# Recognition of a glycine-rich surface on HutD

The site on HutD, a protein from Alphaproteobacteria, posed a problem of mixed chemistry. Much of it consisted of glycine-rich loops, which offer backbone groups but few side chains to grip. Beside these lay small nonpolar residues and charges of both signs, all of which a 73-residue minibinder had to accommodate.

Target sequence: MITRLDPATYRRTPWKNGGGITTDIAEHDDLWRFGRTPIVAGGPFSDYAGFDRLQVLVAGRGLVLETPEGEIDVRTPFQPVRFAGETRIVSRLEAGPVEVVNLIGRRTAVTLDLVVLFGGQQQWLDAGTHIVYCPLEAATVETGKDCHQLATDHGLRIAAGHSTMLTCRDGRVIVASIV

Starting binder sequence: PPPSLRQITSEEELEEAFREIREAAREYYAGEPDTEENRRELERDLREIDDNFELLREYLRNGGSLADYFNQQ

Predicted structure:
Amino acid sequence: MITRLDPATYRRTPWKNGGGITTDIAEHDDLWRFGRTPIVAGGPFSDYAGFDRLQVLVAGRGLVLETPEGEIDVRTPFQPVRFAGETRIVSRLEAGPVEVVNLIGRRTAVTLDLVVLFGGQQQWLDAGTHIVYCPLEAATVETGKDCHQLATDHGLRIAAGHSTMLTCRDGRVIVASIV
Amino acid sequence: PPPSLRQITSEEELEEAFREIREAAREYYAGEPDTEENRRELERDLREIDDNFELLREYLRNGGSLADYFNQQ
Repeated sequence: MITRLDPATYRRTPWKNGGGITTDIAEHDDLWRFGRTPIVAGGPFSDYAGFDRLQVLVAGRGLVLETPEGEIDVRTPFQPVRFAGETRIVSRLEAGPVEVVNLIGRRTAVTLDLVVLFGGQQQWLDAGTHIVYCPLEAATVETGKDCHQLATDHGLRIAAGHSTMLTCRDGRVIVASIV
Repeated sequence: PPPSLRQITSEEELEEAFREIREAAREYYAGEPDTEENRRELERDLREIDDNFELLREYLRNGGSLADYFNQQ
């Protein structure tokens, strides 16, 4: 089943600890959330013990996540990174404000994936929940026999009962999978 | 309120967005122990927030759009 995601319906949620307000695009109870947020100053991330996180840079010149185990490089746009929610992180902006998309989910309940599809690319979507989000220029995607044109910040919420193919025909989309 | 910074088109909208961000930073540290280190961290964060506000405001004043600023075509 496919539901359209419209920016007019997104919620704004203050960060639990530090420096911003997230736009919540899609979520399900306390199990997972998918959102976009500006980061305008470096600083610590919230502790999300028991959750996994994926993050992708969608605007700006990049950031670095400093951890006790080393740095996680988020300078390349549209290249997701993954880290445990309990990881101690202090972010540092490379050069000015950025915007990121986050997928966060409870490790004991869901398995997360986050990929970016550009025009001409395809992704098999297993049974589960998928968010197809248009982060910049308008995009066209196909799933099954349906074609969807997505304006900036629009998306699809797909409840898949079985494996299906998602094709990005034009533009780019972020695809979050929660299984 | 707009869902992202790139959709802001006026200084007034930018000021409102950054006001909210400054308030969130202050709220975060209000829940932390009141130590000299935490006070310095808040001050450092607020300075960076203000510097980045000015960077984007100057971009708007020079006739740019924040959509273009954030889009790396």

All structures and binding effects described here came from computation, not experiment.

The starting binder's N-terminal loop made backbone hydrogen bonds to target Arg12, Thr23 and Glu99. Its first helix lay against the target loop around Gly18, its second against target Val40, Ala41 and Pro97, and its third against target Ala59 and Gly60. Each design was compared with its parent, the best binder up to that point. All mutations were in the binder.

## 1. Ser4 to Phe and Tyr69 to Gly

Against the parent, Ser4 to Phe with Tyr69 to Gly was predicted to give a far poorer binder. Ser4, in the N-terminal loop, had only grazed target Arg36 and Glu99, as Tyr69 in the third helix had grazed target Ala95 and Pro97. The mutant could not be placed reliably, and neither mutation could be blamed alone. Both were discarded.

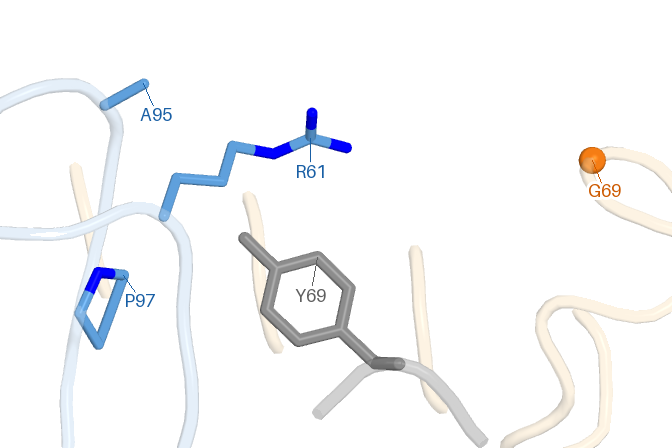
Tyr69 to Gly, overlaid on the parent's pose, with the old side chain gray, the new residue orange and target Arg61, Ala95 and Pro97 blue. Each close-up shows one of several predicted models, with close polar atoms joined by dashes; the text counts only contacts that most of the models share.

## 2. Leu5 to Gln and Tyr69 to Arg

With Leu5 to Gln and Tyr69 to Arg, modelled binding was much weaker than the parent's. Leu5 had rested on target Pro38 while its backbone hydrogen-bonded to target Glu99. No dependable binding mode emerged, and the parent stayed. Polar glutamine may have suited the proline ring poorly, although losing Tyr69 could also have been responsible.

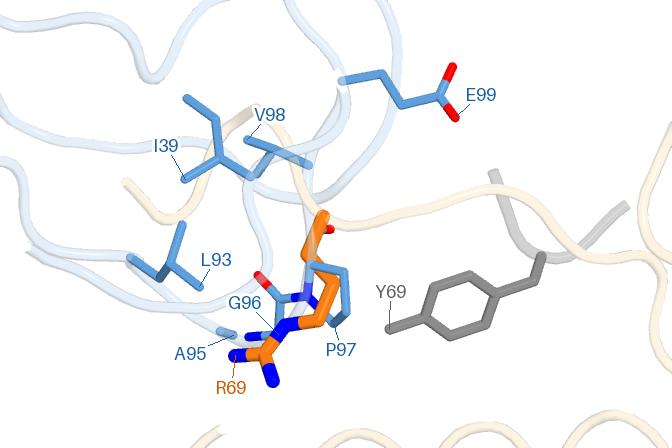
Tyr69 to Arg, overlaid on the parent's pose near target Ala95, Gly96 and Pro97.

## 3. Glu48 to Trp

Glu48 to Trp was expected to impair binding severely, and was rejected. From the second helix, Glu48 had lain against target Ala41 and hydrogen-bonded to the backbone of target Gly42. The mutant's position was uncertain, but a rigid indole was plausibly too bulky for so close an approach.

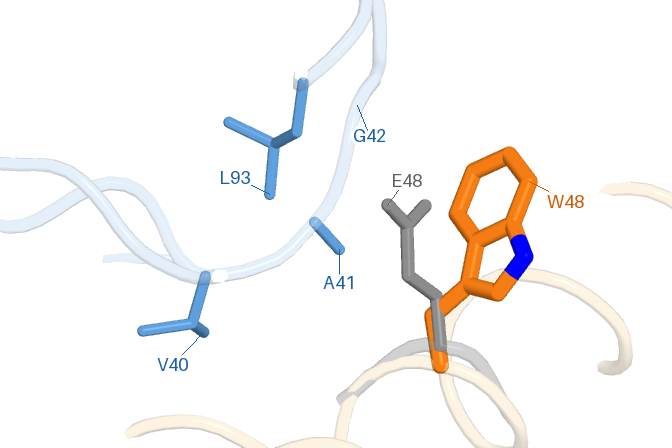
Glu48 to Trp, overlaid on the parent's pose beside target Val40, Ala41 and Gly42.

## 4. Tyr69 to Phe

Tyr69 to Phe was predicted to leave a poorer binder than the parent, and was dropped. Only a hydroxyl was removed, yet the complex became ill defined. This suggested a role for that group, which the tyrosine's faint contacts with target Ala95 and Pro97 did not explain.

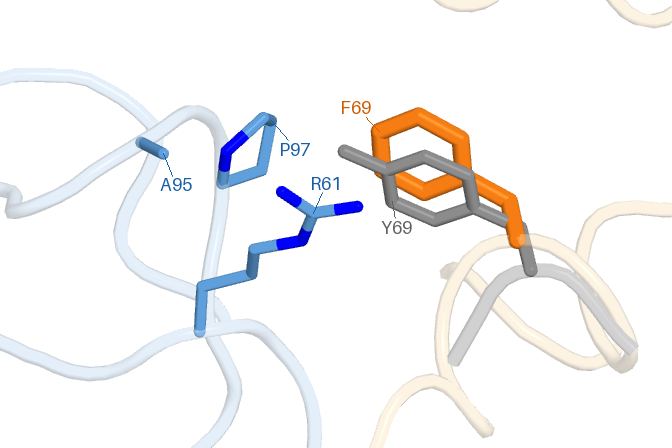
Tyr69 to Phe near target Arg61, Ala95 and Pro97.

## 5. Pro1 to Tyr and Glu48 to Leu

The design carrying Pro1 to Tyr and Glu48 to Leu was computed to bind about as strongly as the parent. Tyr1 preserved the terminal contact with target Arg12. Leu48 still met target Ala41 but lost the hydrogen bond to target Gly42. New contacts, from binder Ala25 to target Gly18 and binder Tyr69 to target Arg61, may have compensated. The parent was retained.

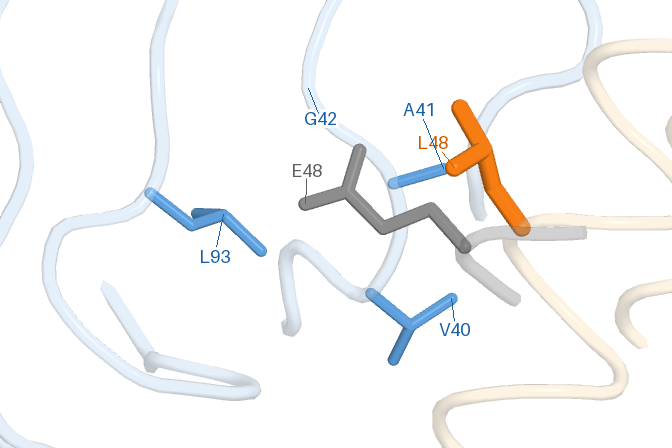
Glu48 to Leu beside target Val40, Ala41 and Gly42.

## 6. Ala25 to Arg and Asn52 to Phe

Ala25 to Arg with Asn52 to Phe impaired predicted binding. Ala25, in the first helix, had just reached target Gly19. Asn52, in the second, had hydrogen-bonded to the backbone of target Val40 and leaned on target Pro97. Phenylalanine's side chain cannot form that bond, and either larger residue might have crowded the interface, but the model was too uncertain to tell. Neither was kept.

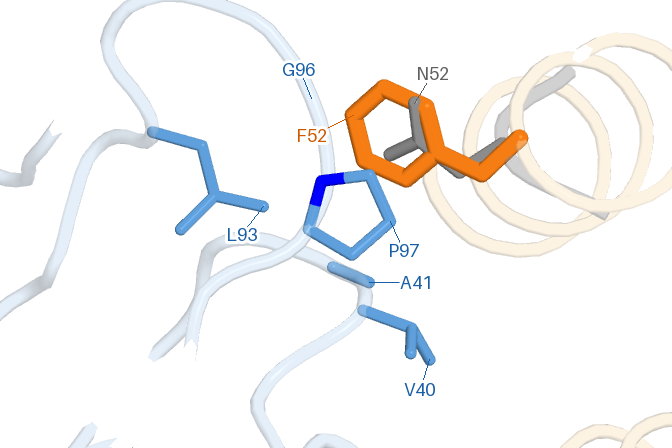
Asn52 to Phe among target Val40, Leu93 and Pro97.

## 7. Ser4 to Thr

Relative to the parent, Ser4 to Thr was predicted to make a better binder. Serine had brushed target Arg36 and Glu99, and threonine held no persistent contact, so contacts did not account for the gain. Its branched side chain may have restrained the loop. This design became the parent.

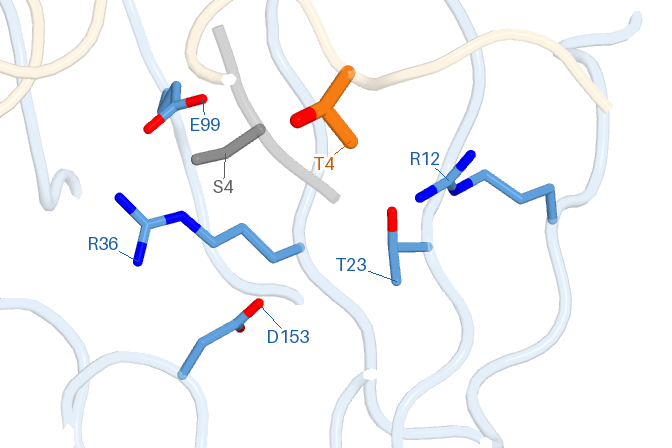
Ser4 to Thr near target Arg36, Glu99 and Asp153.

## 8. Ile49 to Ala

With Ile49 to Ala, computed binding was weaker than the parent's. In that parent, this second-helix isoleucine sat against target Val40, whereas alanine scarcely reached target Ala41. Lost nonpolar packing was the likely cost, and Ile49 stayed.

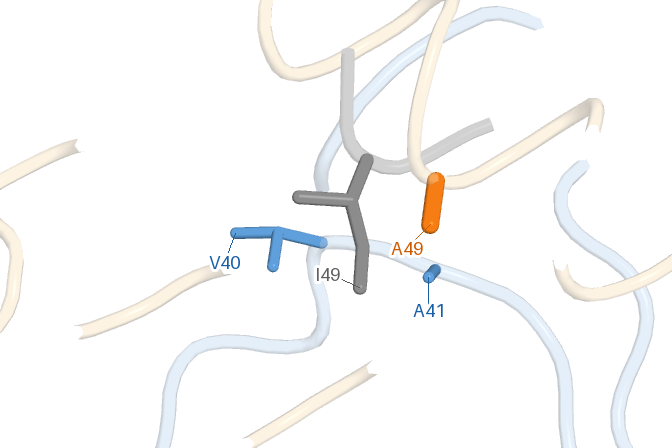
Ile49 to Ala beside target Val40 and Ala41.

## 9. Tyr29 to Arg

Tyr29 to Arg was expected to weaken binding, and was not adopted. The first-helix tyrosine had no lasting contact with the target, and arginine only skimmed target Pro44. The interface offered no clear cause; the ring may have supported the binder's own fold.

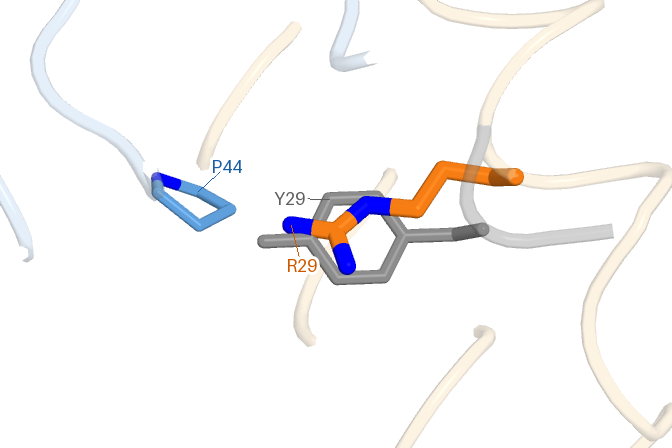
Tyr29 to Arg near target Pro44.

## 10. Asn52 to Ser

Against the parent, Asn52 to Ser gave a poorer predicted binder. Serine kept both the hydrogen bond to the target's Val40 backbone and the contact with target Pro97, and even added packing against that valine. The contacts therefore left the decline unexplained. Asn52 was retained.

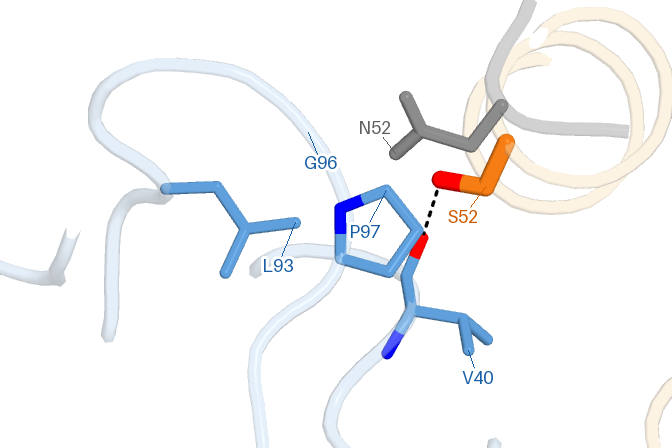
Asn52 to Ser among target Val40, Gly96 and Pro97.

## 11. Ile21 to Lys and Glu48 to Met

The combination of Ile21 to Lys and Glu48 to Met was modelled to bind far more weakly than the parent, and was discarded. Ile21, in the first helix, had covered target Val40, while Glu48 had engaged target Ala41 and Gly42. No trustworthy arrangement replaced these contacts. A charge against valine was a plausible penalty, though methionine's share was unknown.

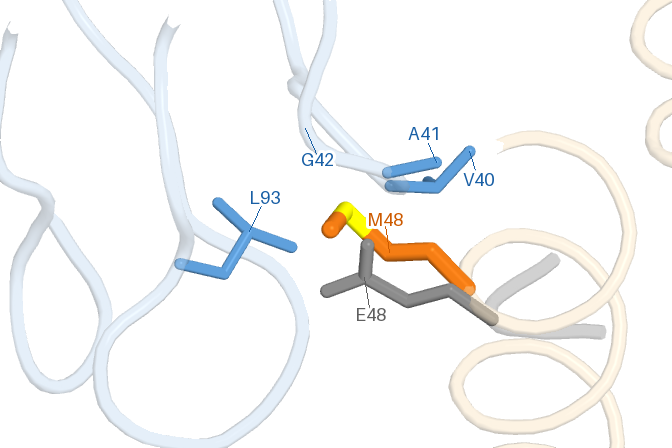
Glu48 to Met, overlaid on the parent's pose beside target Val40, Ala41 and Gly42.

## 12. Arg6 to Leu

Arg6 to Leu improved predicted binding. The loop arginine had held its positive charge close to target Arg36. Leucine made only glancing contacts, including with target Arg36, Pro135 and Leu136, so relief of repulsion seemed the likeliest explanation. Nearby, binder Thr4 settled against target Asp153, and binder Gln7 against target Thr152. Leu6 joined Thr4 in the new parent.

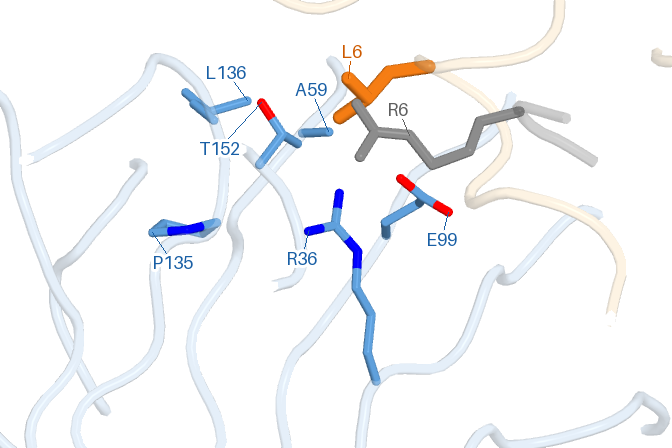
Arg6 to Leu among target Arg36, Pro135, Leu136 and Thr152.

## 13. Leu6 to Lys and Glu48 to Asp

Leu6 to Lys with Glu48 to Asp was predicted to leave a much poorer binder than the parent. Lysine may have restored the repulsion from target Arg36, and the shorter aspartate may have fallen short of target Gly42. Without a well-defined complex, both ideas remained conjecture. The pair was rejected.

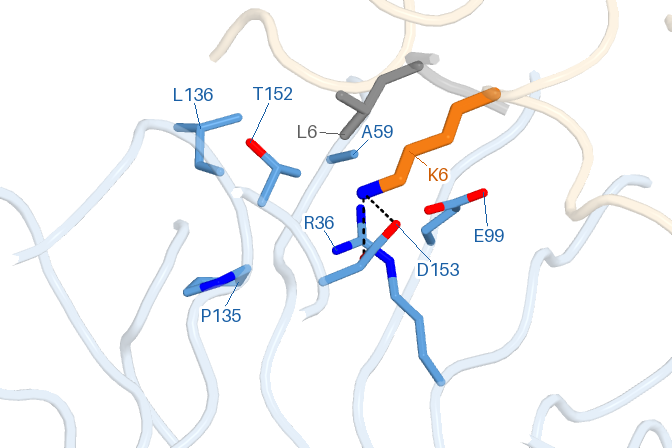
Leu6 to Lys near target Arg36, Glu99 and Leu136.

## 14. Thr4 to Asn and Leu6 to Arg

With Thr4 to Asn and Leu6 to Arg, modelled binding fell far below that of the parent, which was kept. Thr4 had by now rested against target Arg36 and Asp153, whereas asparagine only brushed target Glu99 and Asp153. Arg6 again approached the like charge of target Arg36. Binder Leu5 and Gln7 also lost their packing against target Glu99 and Thr152, respectively, suggesting that the pair had loosened the loop.

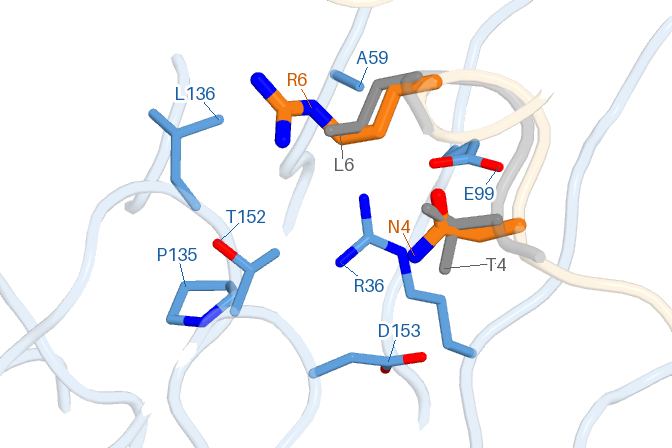
Leu6 to Arg and Thr4 to Asn near target Arg36, Glu99, Thr152 and Asp153.

## 15. Gln7 to His and Asn52 to Val

Gln7 to His with Asn52 to Val was expected to impair binding greatly. The loop glutamine had lain against target Thr152, and Asn52 had linked target Val40 and Pro97. Valine lacks a side-chain hydrogen-bonding group and is less at home in helices, which may have contributed, but the mutant could not be positioned with confidence. Neither mutation was carried forward.

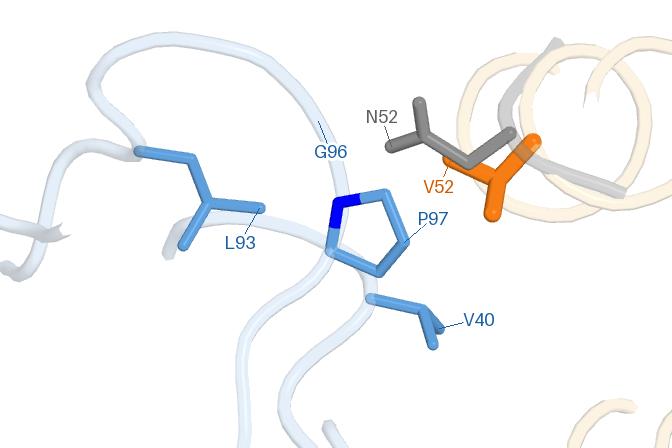
Asn52 to Val among target Val40, Gly96 and Pro97.

## 16. Ala24 to Val and Asp45 to Arg

Against the parent, Ala24 to Val with Asp45 to Arg was predicted to yield a better binder. In the first helix, Ala24 had touched target Gly20 and Ile21; valine met target Pro14, Gly18 and Ile21. In the second, Asp45 had hardly reached target Ala41 and Gly42; arginine hydrogen-bonded to the backbone of target Gly18. Binder Arg44 also gained a hydrogen bond to the target's Gly42 backbone, and binder Leu6 closed against target Leu136.

Added nonpolar surface and a long hydrogen-bond donor both plausibly suited this glycine-rich region, although their contributions could not be separated. Both entered the parent.

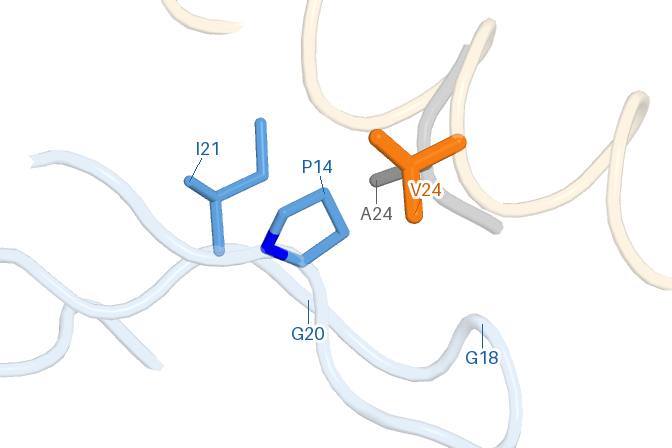
Ala24 to Val among target Pro14, Gly18, Gly20 and Ile21.

## 17. Glu32 to Gln and Ile49 to Ala

The design with Glu32 to Gln and Ile49 to Ala was computed to bind about as strongly as the parent. Loop position 32 made no stable target contact in either form. Ala49 reduced the packing against target Val40 to a light touch, and binder Pro2 lost its contact with target Arg12. Ile49 to Ala had been costly in design 8, so either the newer parent or Gln32 may have cushioned the loss. The parent was retained.

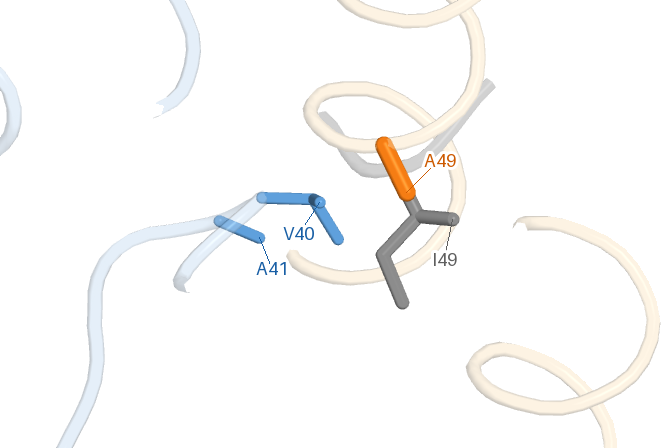
Ile49 to Ala near target Val40 and Ala41.

## The resulting binder and its site

Design 16 was the best overall, with predicted binding far better than at the start. It carried Ser4 to Thr, Arg6 to Leu, Ala24 to Val and Asp45 to Arg.

Final binder sequence: PPPTLLQITSEEELEEAFREIREVAREYYAGEPDTEENRRELERRLREIDDNFELLREYLRNGGSLADYFNQQ

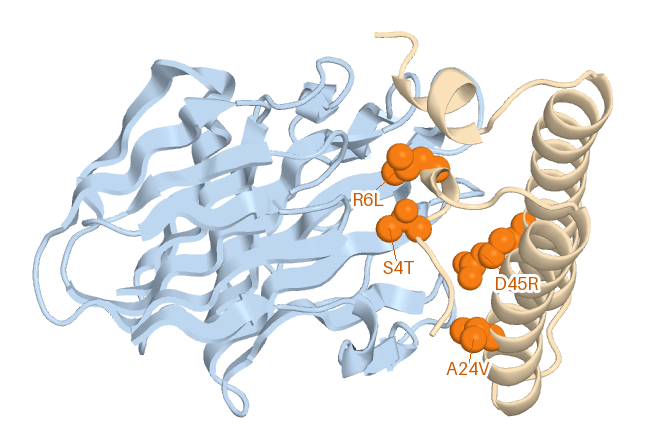
The whole final complex, with the target pale blue, the binder pale orange and the side chains changed from the start as orange spheres.

The predictions favored a binder that covered the target's small nonpolar patches. Binder Phe18, Ile21 and Ile49 gathered around target Val40, binder Leu56 and Phe70 met target Pro97, and binder Leu5 lay on target Pro38. Binder Glu20 added a salt bridge to target Arg12. Of these binder residues, only Ile49 was mutated alone, and its value appeared to depend on context.

Along the target's exposed backbone, the predictions favored hydrogen-bonding side chains: Asn52, Glu48 (although leucine was tolerated alongside Tyr1), and Arg45, introduced together with the compact, nonpolar Val24. In the binder's N-terminal loop, they favored threonine at position 4 and uncharged leucine at position 6. They argued against a positive charge at position 6, beside target Arg36, and against tryptophan at 48, serine at 52, and the tested replacements of Tyr29 and Tyr69, two binder residues that mattered more than their sparse contacts suggested.